# Mutating a minibinder against an archaeal Roadblock/LAMTOR2 domain-containing protein

Target sequence: MIERVMLDLNRSEGIIGSAILDLNKGEVEIEEPKGILTKKRDLLELIRAVFREKGFETLKDFGRIRSISIGFSKGYLFSVMENEKILISVGGKNSNLGWVRLQLSRIGRG

Starting binder, 80 residues: MTESEREARVQLAAIRAANAGGLAGSSPPLPDSFPPIRIRIVLDSGRETLLAIPRDIADSPDPERRAREYVERLAREARQ

Folding the sequences together gives this model.
Amino acid sequence: MIERVMLDLNRSEGIIGSAILDLNKGEVEIEEPKGILTKKRDLLELIRAVFREKGFETLKDFGRIRSISIGFSKGYLFSVMENEKILISVGGKNSNLGWVRLQLSRIGRG
Amino acid sequence: MTESEREARVQLAAIRAANAGGLAGSSPPLPDSFPPIRIRIVLDSGRETLLAIPRDIADSPDPERRAREYVERLAREARQ
Repeated sequence: MIERVMLDLNRSEGIIGSAILDLNKGEVEIEEPKGILTKKRDLLELIRAVFREKGFETLKDFGRIRSISIGFSKGYLFSVMENEKILISVGGKNSNLGWVRLQLSRIGRG
Repeated sequence: MTESEREARVQLAAIRAANAGGLAGSSPPLPDSFPPIRIRIVLDSGRETLLAIPRDIADSPDPERRAREYVERLAREARQ
């Protein structure tokens, strides 16, 4: 499911690119275009740190982080975890946010 | 360093401060004006955290430290 959602997101207007990160290995498995995440070290570190951050789980007992959405000056980053893999999608300010949210809602069903 | 990467470093500092200060799963008061840099975190429990760093902090000379201090203050105020 996650790979299919990635393909659909990459066809959306305004989406610059997407990637799938293996959280356990800390490695990007797939990215389109190449370098969309692996050449942006601070973004990659943010995603790794947030989804691996055990303090949220221990301190509040609310479970693990499932998703993050980030608003930047120049665009957006969306991410959702399923089965220890994270789909990351990067979009510009002209992204269709409703379409992106619809696609991301498909993750975790079932 | 791109603007997005600089803002990501600011957000990481803020998230770590929120975690250390016990704000996970809650949303502190938002800044009054102007679009801040924002992160929305959703947990397995369904709880959400919205952190927003005022633009003047994000654009300051030492934004990571100021963002950390800002969130640490929010956390202390939330416990009172």

The site on this Roadblock/LAMTOR2 domain-containing protein comprised a helical face (D42 to V50), a strand (R66 to F72) and the loop between them, which carried F56, F62 and I65. The binder laid its first helix across the helical face and paired its first strand with the target's strand. All structures and binding effects here are model predictions, and experiments might show otherwise.

Each variant was made from the best design so far, called the reference, and its mutations were carried forward only if predicted binding strengthened.

## 1. G25→N

Binder G25, in the loop after the first helix, grazed target F62. With asparagine there, predicted binding was weaker. N25 found no steady contact, and the loop may have needed glycine's backbone freedom.

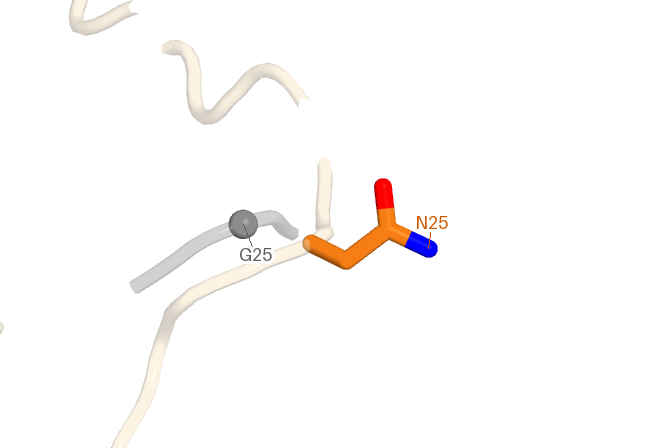
G25→N with the old binder laid onto the new pose, old residue gray and new orange; target residues, blue in close-ups, are too distant to appear here. Only one of the repeated predictions is pictured each time, with dashes for its possible hydrogen bonds; some don't hold up in repeat predictions, and the text doesn't count them.

## 2. G25→P/I39→V

Binder G25 lay at the edge of target F62, while I39, in the binder's first strand, rested against target I68. Predicted binding became far weaker, and no reliable pose emerged. Proline may have distorted the loop, or valine loosened the packing; their effects could not be separated.

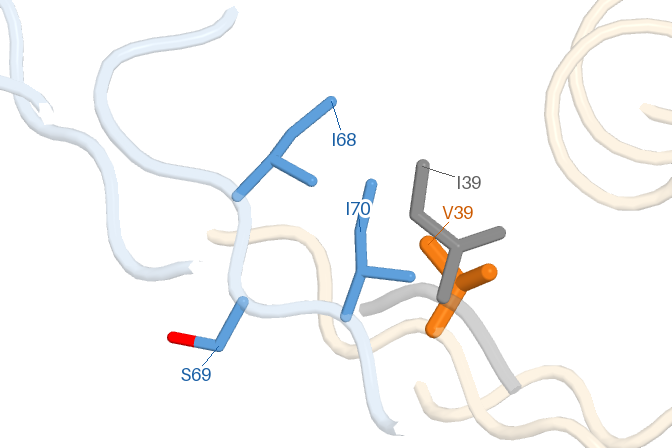
I39→V with target I68, S69 and I70.

## 3. S4→A/P35→V

S4, in the binder's first helix, brushed target F72, and the binder's loop residue P35 had no steady partner. The pair gave much weaker predicted binding, with no dependable placement on the target. Such sparse original contacts did not explain the loss.

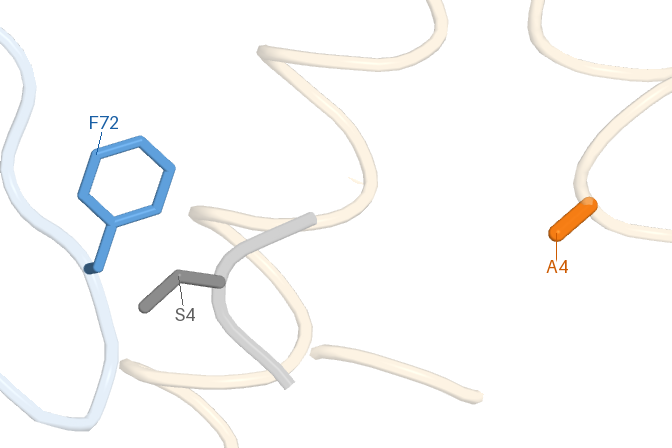
S4→A beside target F72, with the variant laid onto the earlier design's pose.

## 4. R38→K

R38, in the binder's first strand, shared a backbone hydrogen bond with target G71. Predicted binding was essentially unchanged, so the reference stood. K38 kept the bond, as expected for an interaction made by main-chain atoms.

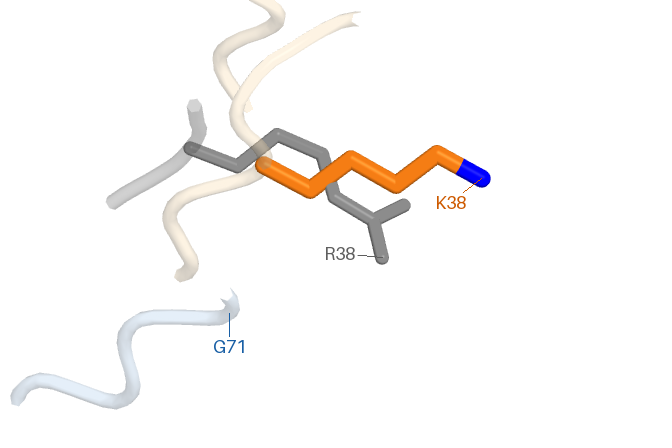
R38→K with target G71.

## 5. L23→E/R47→N

The binder's loop residue L23 had no lasting target contact, whereas its second-strand R47 leaned on target F62. This variant was predicted to bind more weakly. Neither new residue held the target, and the binder adopted a different pose, for which either mutation could have been responsible.

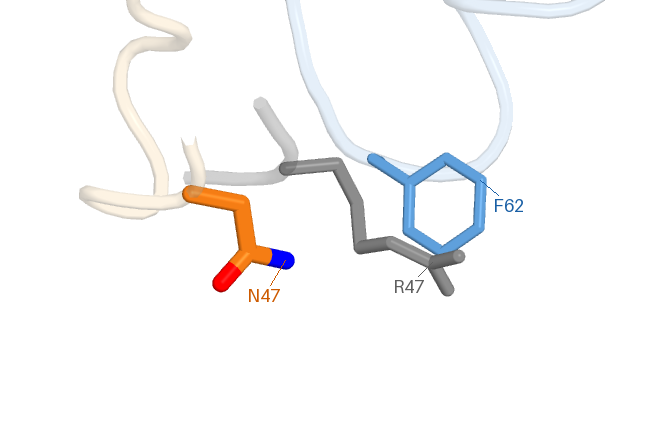
R47→N with target F62.

## 6. L43→R/R47→G

Binder L43, in the first strand, packed against target F62 and I65, and binder R47 also touched F62. Predicted binding strengthened, and this variant became the reference.

R43 kept both of leucine's partners and added target R64, while G47 made no steady contact. Farther away, binder Q11 gained a hydrogen bond to the backbone of target G71. Arginine's long aliphatic stem can pack like leucine while its charge reaches solvent, which may have suited this loop, although neither mutation was tested alone.

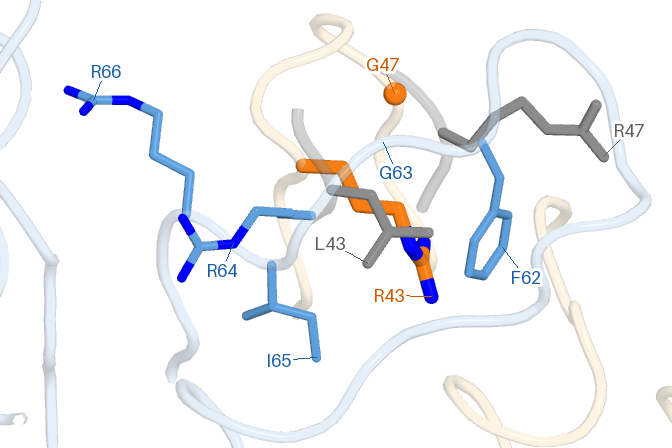
L43→R/R47→G with target F62 through R66.

## 7. G22→R/D44→G

The binder's loop residue G22 skimmed target F56, L59 and F62. Binder D44, just past the first strand, lay against target G63 and R64 and hydrogen-bonded to the latter's backbone. Together the mutations made predicted binding far weaker. G44 made backbone bonds to target F62 and R64, but R22 found no partner. The pose shifted and binder E7 lost target F72 and S73, suggesting a disturbance across the whole interface.

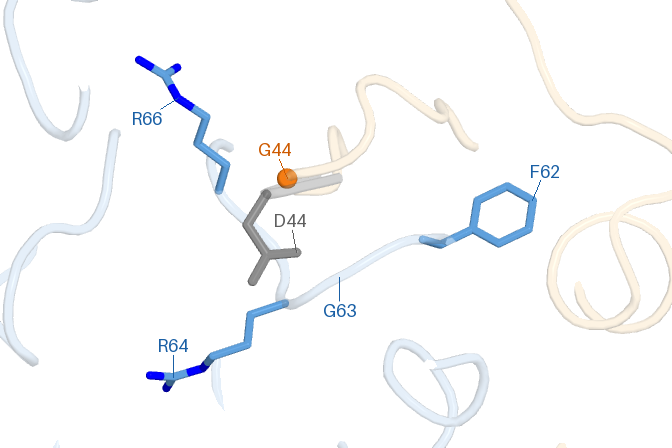
D44→G with target F62, G63, R64 and R66.

## 8. D44→G

This variant isolated the mutation at binder D44, the neighbor of target G63 and R64. The result was weaker predicted binding. Glycine preserved the main-chain bond to R64 but lost the packing and the side-chain hydrogen bond, which had probably steadied this turn.

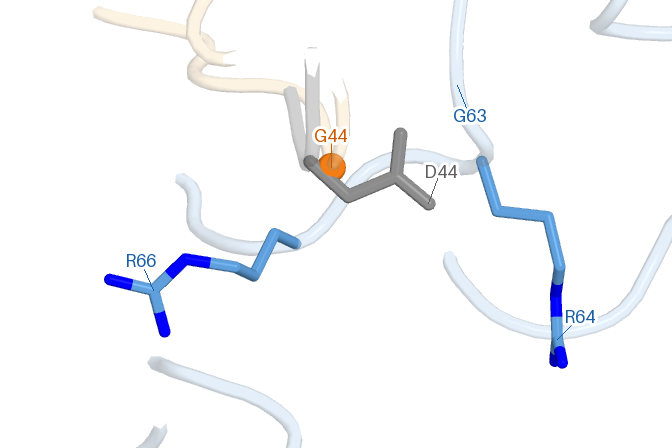
D44→G with target G63, R64 and R66.

## 9. G22→R

The other half of that pair replaced binder G22, close to target F56, L59 and F62. On its own it weakened predicted binding greatly. The pose changed and R22 made no steady contact, so the original arrangement probably lacked room for arginine or required a glycine backbone conformation.

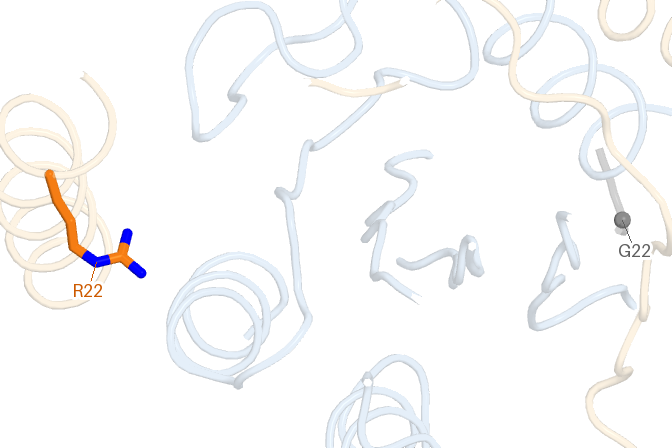
G22→R with the old binder laid onto the new pose and no target residue near enough to draw.

## 10. E7→D

E7, in the binder's first helix, packed against target F72 and S73 and hydrogen-bonded to both the backbone and side chain of S73. Predicted binding was far weaker with aspartate. D7 still touched F72 but made neither bond. The charge was the same, so the missing methylene apparently left the carboxylate out of reach.

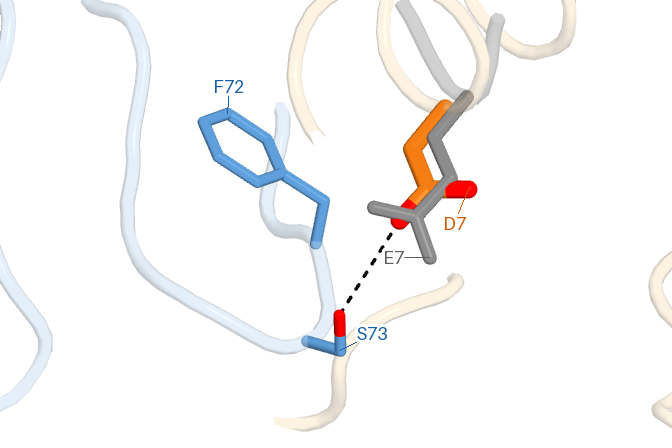
E7→D with target F72 and S73.

## 11. R43→I

Binder R43 lay against target F62, R64 and I65. Isoleucine left predicted binding much weaker and the pose undetermined. Since leucine had been accommodated here, hydrophobicity alone was an unlikely cause; isoleucine's β-branching or shorter reach may have mattered.

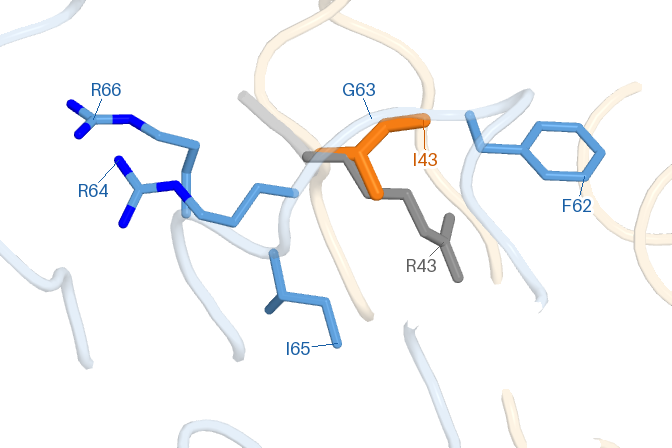
R43→I with target F62 through R66.

## 12. N19→I/R79→E

N19, in the binder's first helix, hydrogen-bonded to the backbone at target E53 and F56 and touched I65. R79, in the binder's third helix, rested on target F56. Predicted binding weakened. I19 packed against target F62 and I65, and E79 formed a salt bridge with target K60, but these gains seemingly did not repay the lost hydrogen bonds and packing.

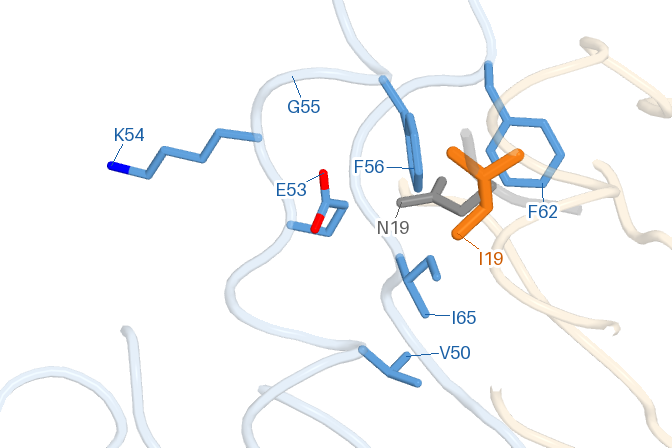
N19→I with target residues including E53, F56, F62 and I65.

## 13. E7→A/A20→G

In the binder's first helix, E7 held target F72 and S73, and A20 lightly touched target F56. The prediction was for weaker binding. The binder sat differently, with neither new residue engaged. Loss of the S73 bonds was again a plausible cause, though glycine could also have loosened the helix.

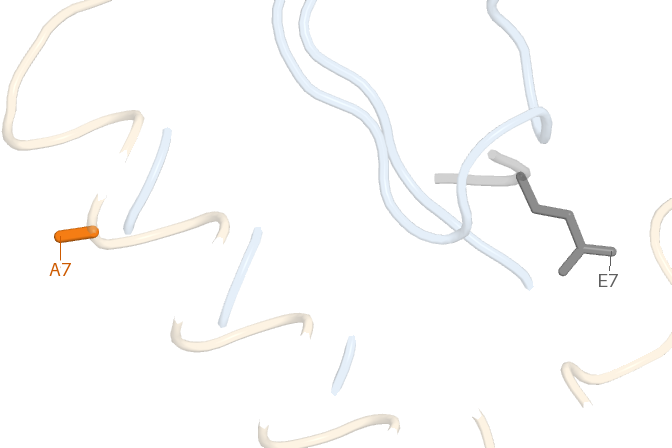
E7→A with the old binder laid onto the new pose and no target residue within drawing distance.

## 14. V42→E/S45→G

Binder V42 paired through its backbone with target R66 and S67, and the binder's loop residue S45 hydrogen-bonded to the main chain of target D61 and F62. Far weaker predicted binding followed. E42 kept the pairing and added a bond to S67, whereas G45 lost contact. Removing the serine hydroxyl may have released the loop, and glutamate also favors strands less than valine does.

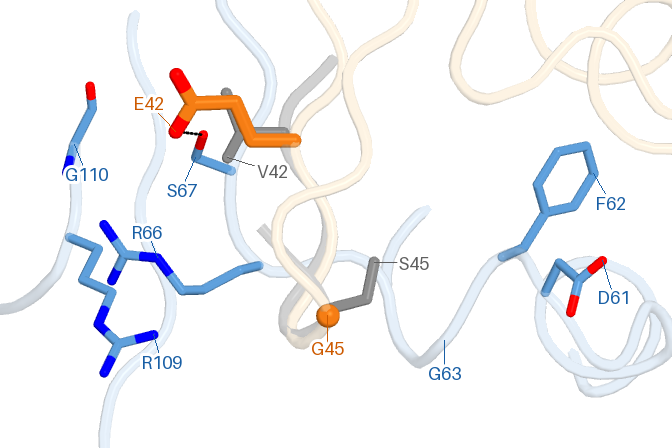
V42→E/S45→G with target residues including D61, F62, R66 and S67.

## 15. R40→N

R40, in the binder's first strand, made a backbone bond with target S69 and sat near the like charge of target R101. Asparagine made predicted binding much weaker. The backbone bond survived and the charge pairing disappeared, so local contacts did not explain the result. Asparagine's low strand propensity was one possibility.

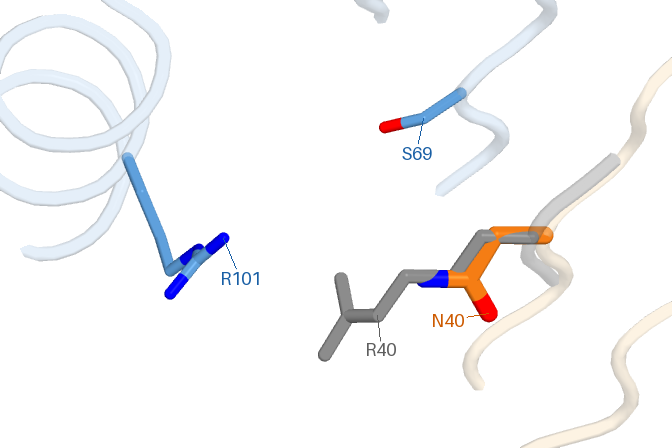
R40→N with target S69 and R101.

## 16. Q11→H

From the binder's first helix, Q11 touched target I70 and hydrogen-bonded to the backbone of G71. Binding was predicted to be weaker with histidine. H11 kept both interactions and added target F72, but binder R9, L12 and R16 lost their respective contacts with target L46, I47 and V50. The rigid ring may have nudged the helix out of position.

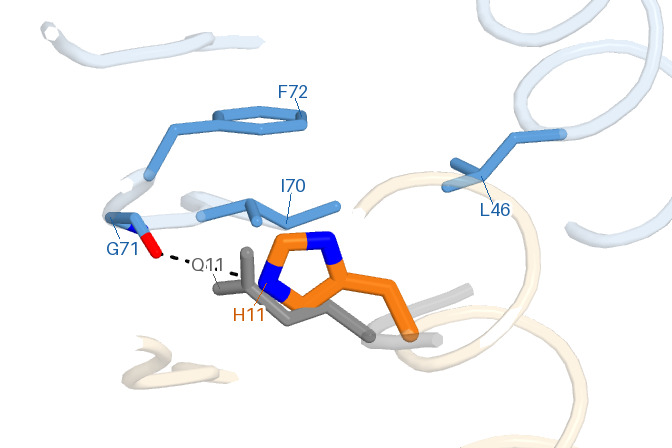
Q11→H with target L46, I70, G71 and F72.

## 17. L12→A/A20→V

Along the same binder helix, L12 nestled against target L46 and I47, and A20 just reached target F56. These mutations sharply weakened predicted binding. A12 retained only L46, and V20 made glancing contacts with target E53, F56 and T58. Trimming leucine probably left the helical face underpacked, though valine may have contributed.

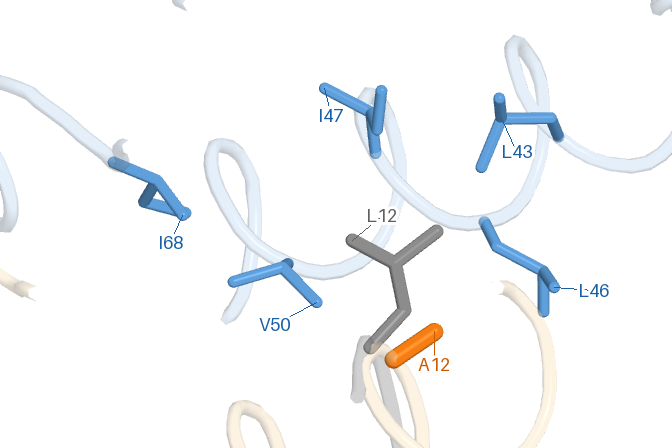
L12→A with target L43, L46, I47, V50 and I68.

## 18. A8→I

A8, also in the binder's first helix, made only light contact with target L43 and I70. Predicted binding was stronger with isoleucine, and this variant became the reference. I8 packed against target L43, F72 and L77, while binder L12 and I15 gained contact with target I70. The larger side chain apparently filled a hydrophobic space between the target's helix and sheet.

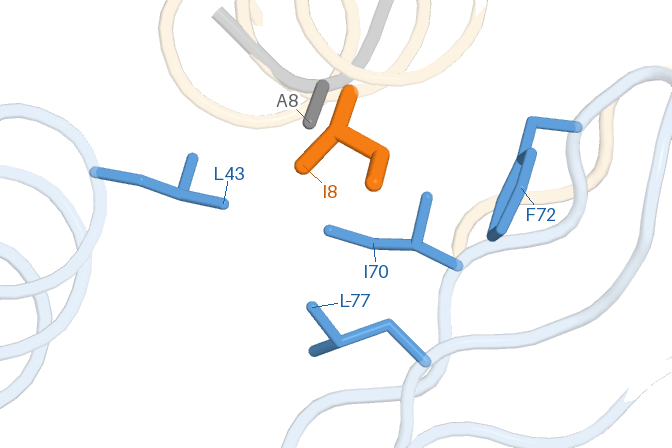
A8→I with target L43, I70, F72 and L77.

## 19. N19→D/G22→R

Binder N19 shared a backbone bond with target F56 and touched I65, while binder G22 lay beside target F56, L59 and F62. Predicted binding came out far weaker. The pose changed, leaving both new residues without steady partners. G22→R had behaved similarly alone, so the aspartate's contribution remained unclear.

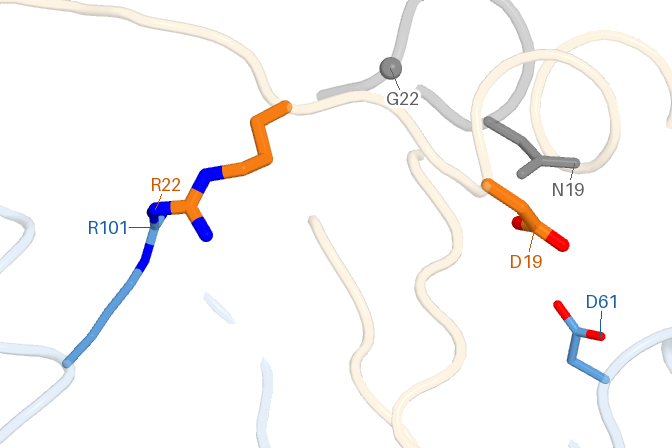
N19→D/G22→R with target D61 and R101, the old binder laid onto the new pose.

## The final design and what this target wants

The best design was variant 18, carrying A8→I/L43→R/R47→G. Its predicted binding was far stronger than that of the starting design, and its interface was modelled with confidence.

Final sequence: MTESEREIRVQLAAIRAANAGGLAGSSPPLPDSFPPIRIRIVRDSGGETLLAIPRDIADSPDPERRAREYVERLAREARQ

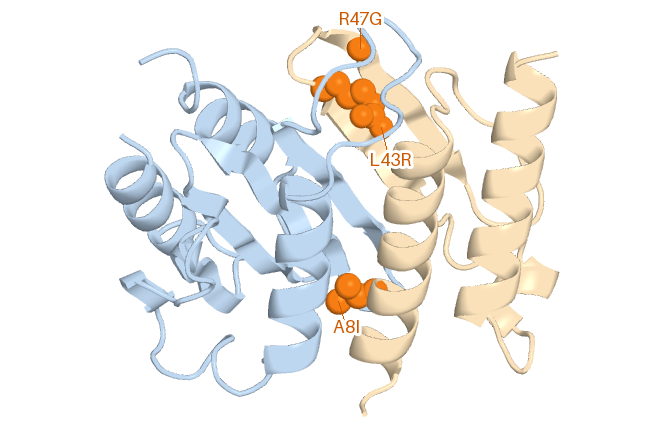
The final complex, with the target pale blue, the binder pale orange and side chains that differ from the start as orange spheres.

The predictions favored a binder helix with substantial hydrophobic side chains at positions 8, 12 and 15, covering target L43, L46, I47, V50, I70 and F72. Isoleucine at 8 was the one gain traced to a single mutation. Around that core they favored polar residues of suitable reach: binder E7 for target S73, Q11 for the backbone of target G71 and, on less direct evidence, N19 beside target F56.

The binder's strand paired through positions 38, 40 and 42 with target G71, S69, S67 and R66. Lysine served as well as arginine at 38, whereas arginine was much preferred to asparagine at 40. At the target's F62 to I65 loop, the predictions favored binder R43, introduced together with G47, followed by the hydrogen-bonding side chains of D44 and probably S45.

They disfavored shortening binder E7, and placing histidine at 11, arginine at 22, isoleucine at 43 or glycine at 44. Trimming L12 also looked costly, though it was tested only in a pair. Several variants gained a local contact while predicted binding weakened, so a new contact was best judged together with what the rest of the interface lost.